# Nanobody substitutions against a DUF6916 domain-containing protein

The target was a DUF6916 domain-containing protein from unclassified Acidobacteriota.

Target sequence: MTHAALTENLNTKFVIRYGDADALELELTEISKPTVTRRQEFFSIIFRGPRDRFLPQGTYHMEHDKLGQFDLFLVPVEQDQNSYYYQAVFNRLYPSPPDDAARATEQN

Starting nanobody, numbered sequentially along the chain: DVQLQESGGGLVQAGGSLRLSCAASGSIDSFNTVGWWRQAPGKEREFVARILNSELIRLADSVKGRFTISIDSAENTLALQMNRLKPEDTAVYYCFAVTYTEYWGQGTQVTVSS

All structures and binding outcomes reported here came from computational prediction, and none was measured.

## The CDR1 loop

In trial 1, S30G in the binder's CDR1 left predicted binding essentially as it was. Neither serine nor glycine made steady contact with the target, so removing the side chain apparently cost little. The starting design remained the reference, the best design so far and the basis of the next trial.

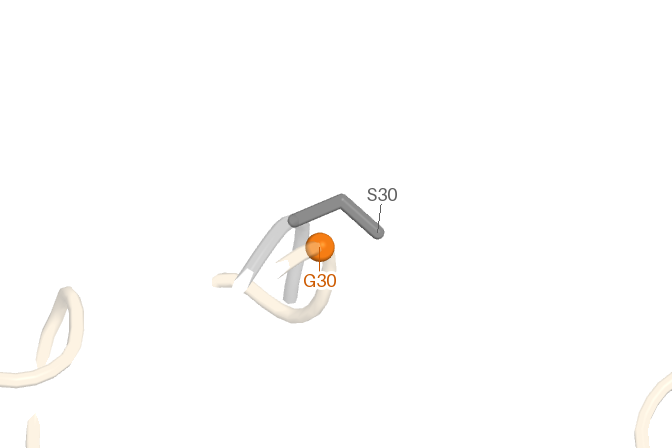
S30G is shown with no target residue near enough to draw, in the close-up colours of gray for the old side chain, orange for the new and blue for the target. Dashes in these pictures mark polar contacts in a single prediction; the text goes by what most predictions agree on, which may be fewer bonds.

Trial 2 changed CDR1 by N32S, and predicted binding improved. Asn32 had rested against target Phe42 and Val89, whereas Ser32 formed a hydrogen bond to target Gln87. The backbone of binder Thr99 lost its own bond to that glutamine. A short hydroxyl side chain may have fitted this polar spot on the target's strands better than the larger amide. N32S was carried into the reference.

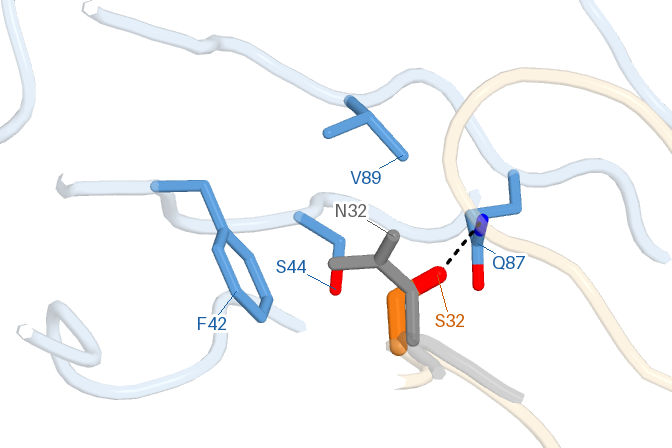
N32S is shown with target Phe42, Ser44, Gln87 and Val89.

## CDR3 and the adjoining framework

In trial 3, E102Q in CDR3 produced predicted binding equivalent to that of the reference. Both residues lay against target Gln57 and hydrogen-bonded to it through their backbone, an interaction that needs no side-chain charge. The substitution was not retained.

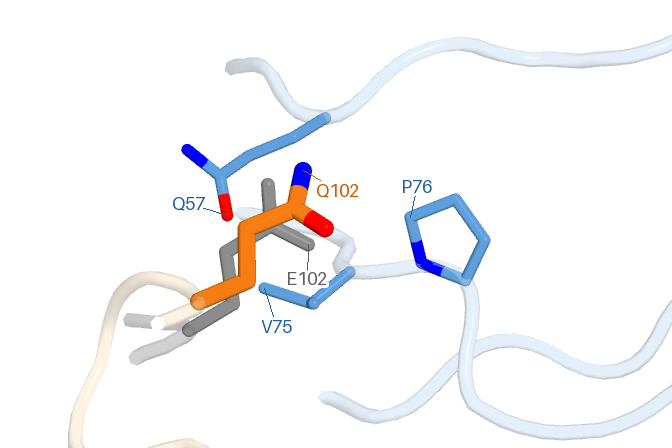
E102Q is shown with target Gln57, Val75 and Pro76.

Trial 4 assessed F96L, in the framework just before CDR3, and the variant was predicted to perform like the reference. Phe96 had contacted target Val77, while the smaller leucine only grazed Pro76 and Val77. Binder Asn53 gained a hydrogen bond to the backbone of target Lys33. The aromatic contact therefore seemed dispensable, though the reference kept Phe96.

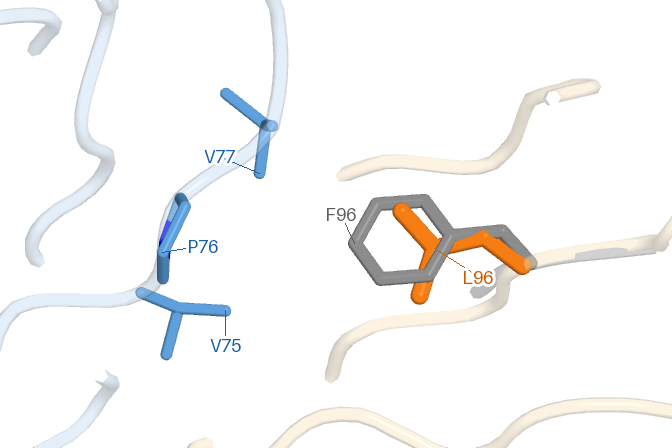
F96L is shown with target Val75, Pro76 and Val77.

## The CDR2 and CDR3 loops

In trial 5, E55D in CDR2 gave a gain in predicted affinity. Glu55 had formed a salt bridge with target Lys33, which the shorter aspartate scarcely reached. Binder Ser32 gained a hydrogen bond to target Ser44, while binder Thr101 and Glu102 lost close contact with target Phe73 and Gln57, respectively. Exposed salt bridges often contribute little, and the shorter side chain may have let the loops settle differently, but the contacts offered no clear explanation. E55D joined N32S in the reference.

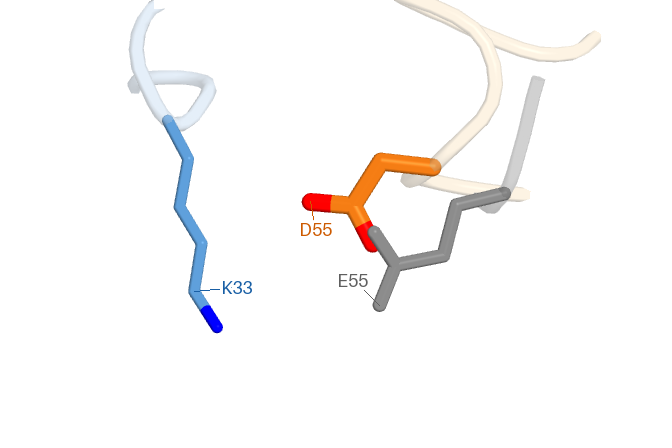
E55D is shown with target Lys33.

With V98Y in CDR3, the binder of trial 6 was predicted to bind far more loosely than the reference. Val98 had sat against target Val75 and Gln87, and the tyrosine variant could not be placed reliably on the target. A large ring probably exceeded the space available to a small branched side chain. Val98 was kept.

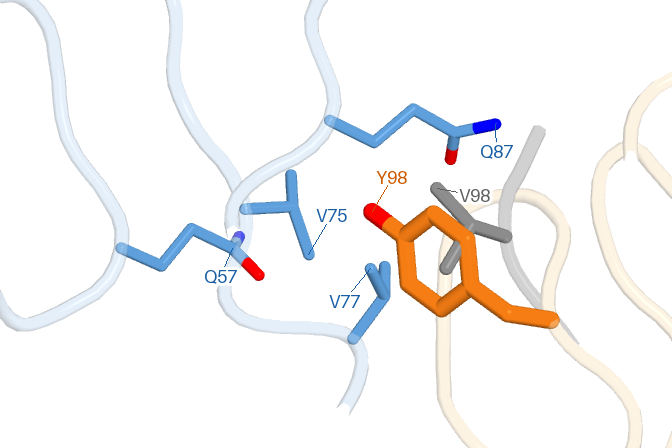
V98Y is shown with target Gln57, Val75, Val77 and Gln87.

In trial 7, N53T in CDR2 weakened predicted binding. Asn53 had hydrogen-bonded to target Ser32, Thr35 and Ser44 and leaned on Phe42, whereas threonine merely brushed the serines. Binder Ser32 also lost its bond to target Ser44, and CDR3 traded a contact with target Gln87 for contacts with Phe73 and Gln57. An amide can donate and accept hydrogen bonds farther from the backbone than threonine can, which plausibly suited this hydroxyl-rich patch. Asn53 stayed.

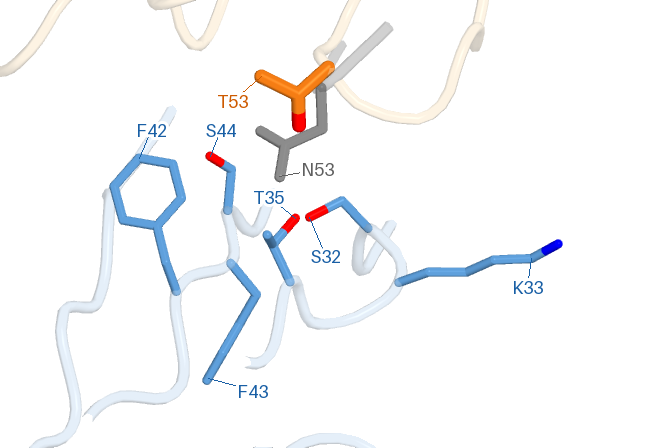
N53T is shown with target Ser32, Lys33, Thr35, Phe42 and Ser44.

## The CDR1 and CDR3 surfaces

Trial 8 introduced F31V into CDR1, and predicted binding was impaired. Phe31 had made only glancing contact with target Phe42, and valine made no steady contact. Binder Asn53 lost its hydrogen bond to target Thr35, although binder Glu102 moved back against target Gln57. The ring may have mattered mainly by supporting the shape of the binding loops. The substitution was discarded.

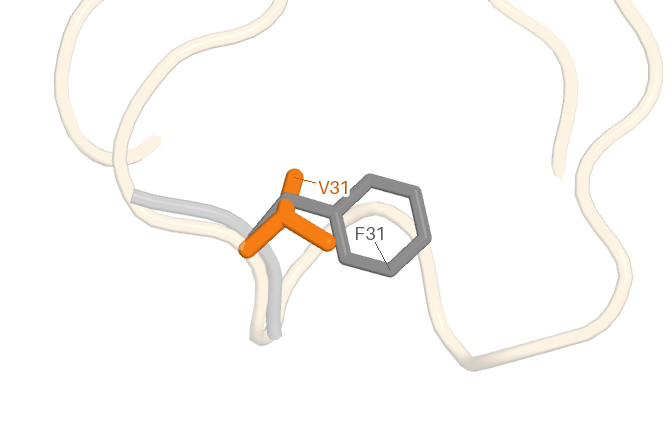
F31V is shown with no target residue close enough to draw.

Trial 9 repeated E102Q, now alongside N32S and E55D, and predicted binding again matched the reference. In place of the backbone bond to target Gln57, Gln102 lay against target Val75 and hydrogen-bonded to the backbone of Pro76. Binder Asn53 and Asp55 gained bonds to the backbone of target Lys33, while binder Tyr100 left target Phe73. These changes brought no net benefit, and Glu102 remained.

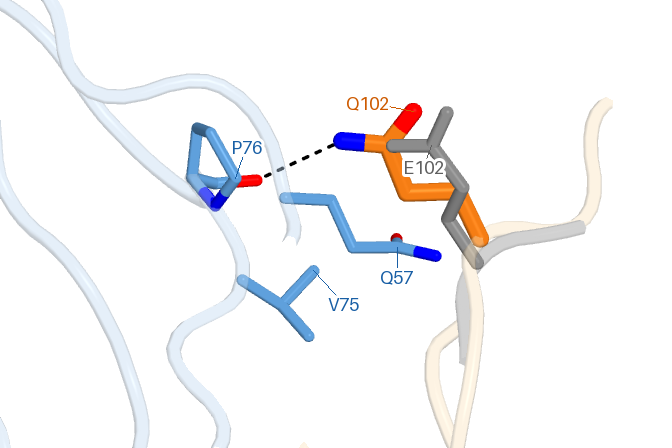
E102Q is shown with target Gln57, Val75 and Pro76.

Trial 10 assessed T33D in CDR1, and the variant fell far below the reference in predicted binding. Thr33 had combined contact with target Val77 and a hydrogen bond to Gln87. No dependable model of the complex emerged with aspartate, which lacks threonine's methyl and hydroxyl groups and would probably place a charge beside the nonpolar valine. Thr33 was kept.

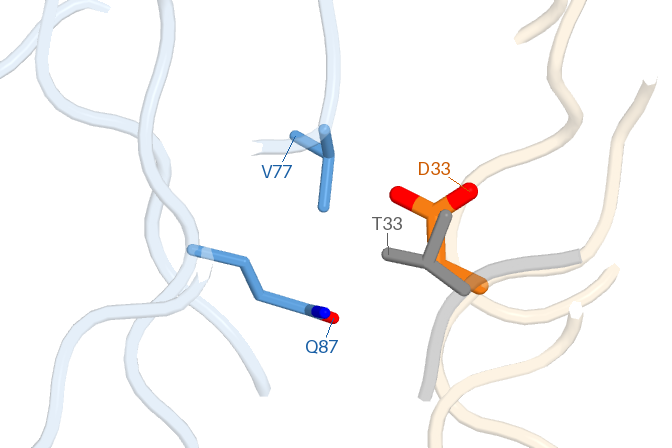
T33D is shown with target Val77 and Gln87.

In trial 11, Y100M in CDR3 left predicted affinity at about the reference level. Tyr100 had rested on target Phe73, whereas methionine reached Val89 and the target's terminal Asn108. Binder Glu102 regained close contact with target Gln57. One largely nonpolar contact apparently stood in for another, and the reference was unchanged.

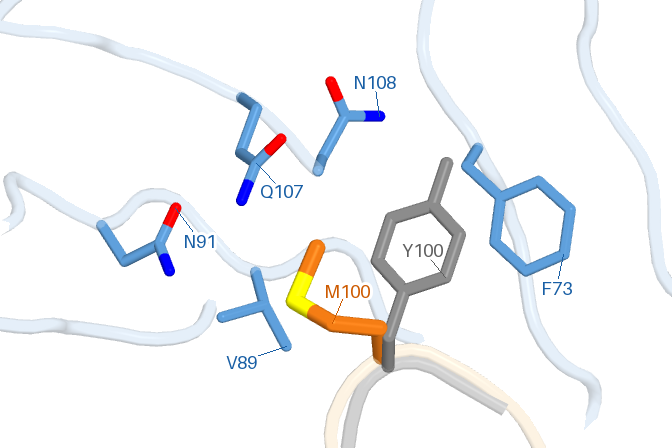
Y100M is shown with target Phe73, Val89, Asn91 and Asn108.

With E102Y, also in CDR3, the binder of trial 12 was predicted to bind more tightly. Tyr102 exchanged the backbone bond to target Gln57 for contact with Val75 and a hydrogen bond to the backbone of Pro76. Binder Ser32 and Asn53 added contacts with the target, while binder Val98 and Thr101 lost those with target Gln87 and Gln57, respectively. Glutamine had reached Val75 and Pro76 without benefit, so the advantage may have come from a broad ring covering this nonpolar strand. E102Y entered the reference.

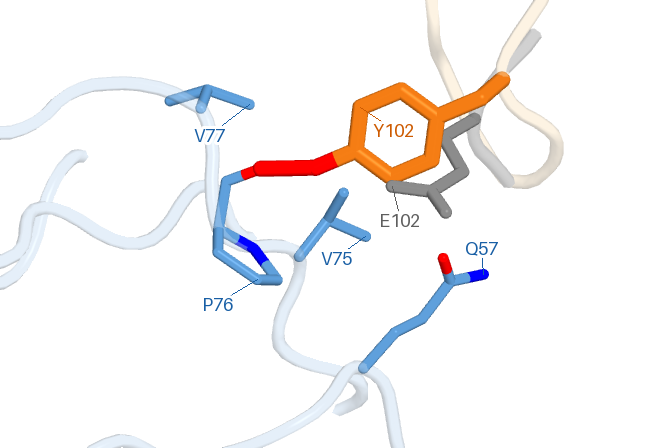
E102Y is shown with target Gln57, Val75, Pro76 and Val77.

## The surface around target Val77 and Glu78

In trial 13, R50I in CDR2 sharply weakened predicted binding. Arg50 had formed salt bridges with target Glu30 and Glu78, and the isoleucine variant yielded no trustworthy binding arrangement. A short hydrocarbon could neither span these carboxylates nor offset their charge, which likely explained the loss. Arg50 was retained.

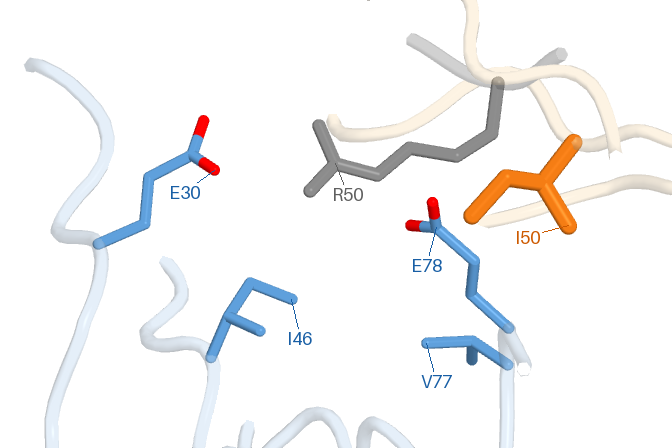
R50I is shown with target Glu30, Ile46, Val77 and Glu78.

Trial 14 changed CDR1 by T33M, and a large drop in predicted binding followed. Methionine still touched target Val77 but lost the hydrogen bond to Gln87. Binder Ser32, Asn53 and Val98 also lost contacts, and new ones from binder Arg58 to target Tyr85 and from binder Tyr102 to target Val77 did not compensate. Together with T33D, this suggested that the site needed threonine's compact combination of nonpolar surface and hydroxyl. Thr33 again stayed.

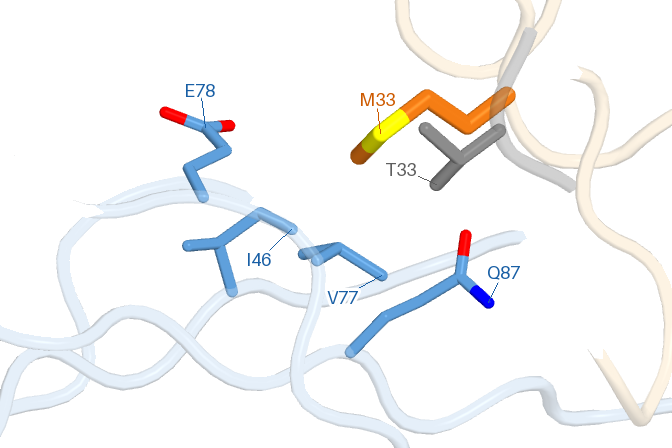
T33M is shown with target Ile46, Val77, Glu78 and Gln87.

In trial 15, Y102K in CDR3 produced looser predicted binding than the reference. Lysine preserved both the contact with target Val75 and the bond to the Pro76 backbone, although binder Thr99 lost contact with target Val89. The contacts at position 102 thus did not explain the decline. A flexible, positively charged chain may have suited this nonpolar surface less well than the ring. Tyr102 was kept.

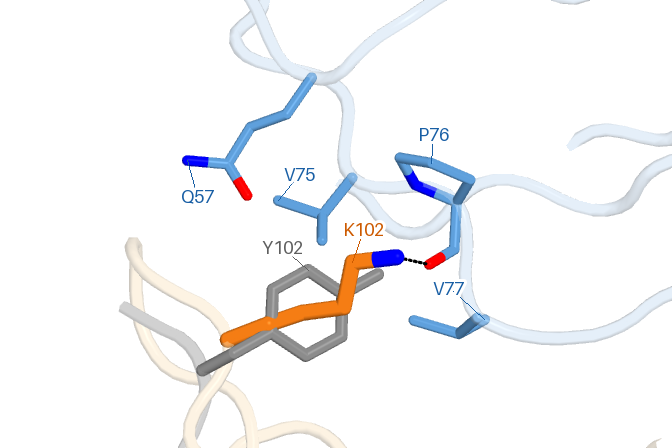
Y102K is shown with target Gln57, Val75, Pro76 and Val77.

## CDR1 near target Phe42 and Gln87

Trial 16 assessed S32N, restoring the original residue, and the variant was predicted to underperform the reference by a wide margin. Ser32 had hydrogen-bonded to target Ser44 and Gln87. Asparagine kept the Ser44 bond and lay against Gln87 and Val89, but no longer bonded to Gln87. The backbone of binder Thr33 gained a bond to that glutamine, and binder Thr99 lost contact with target Val89. As in trial 2, the smaller residue was favored, possibly because of its direct bond to Gln87. Ser32 remained.

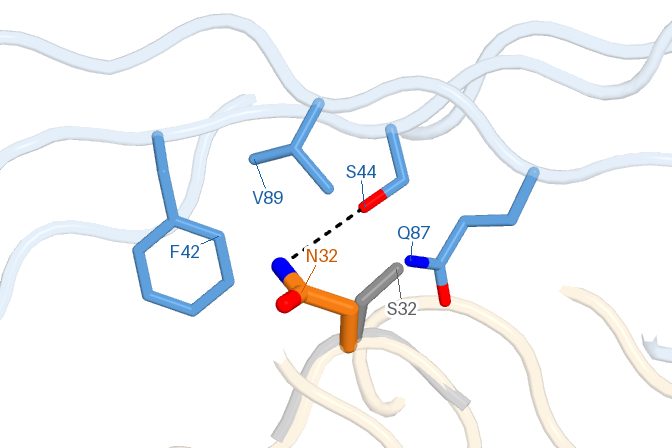
S32N is shown with target Phe42, Ser44, Gln87 and Val89.

In trial 17, D29E in CDR1 made no appreciable difference to predicted affinity. Asp29 had no steady target contact, and the longer glutamate only skimmed target Phe42, consistent with a peripheral position. The substitution was not adopted.

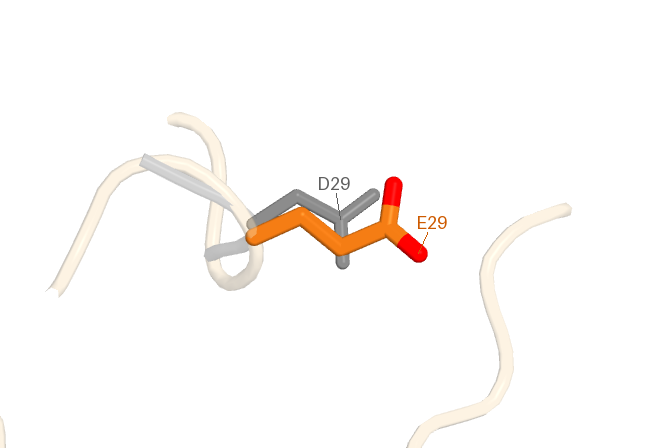
D29E is shown with no target residue close enough to draw.

## The resulting interface

The best design carried N32S, E55D and E102Y. It was predicted to bind far better than the starting nanobody, and its interface was modelled with confidence.

Final sequence: DVQLQESGGGLVQAGGSLRLSCAASGSIDSFSTVGWWRQAPGKEREFVARILNSDLIRLADSVKGRFTISIDSAENTLALQMNRLKPEDTAVYYCFAVTYTYYWGQGTQVTVSS

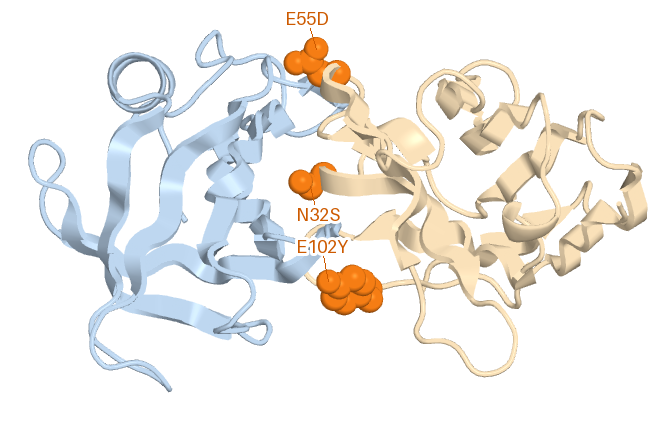
The final complex is shown with the target in pale blue, the binder in pale orange and the side chains that differ from the start as orange spheres.

The predictions favored a binder with a long, positively charged Arg50 between target Glu30 and Glu78, and an Asn53 amide among target Ser32, Thr35 and Ser44. Around target Gln87 they favored small side chains, with hydroxyls at binder Ser32 and Thr33 and a compact, nonpolar Val98 against target Val75. They also preferred an aromatic Tyr102 beside target Val75 and Pro76, the shorter Asp55 near target Lys33, and the ring of binder Phe31. Binder Trp37, Phe47, Leu52 and Arg58 contacted the target but were not varied, while positions 29, 30, 96 and 100 tolerated the substitutions tried.

The largest predicted losses argued against removing the positive charge at binder position 50, replacing Thr33 with an acidic or longer residue, or enlarging positions 32 and 98. Threonine at 53, valine at 31 and lysine at 102 were also disfavored, though less severely.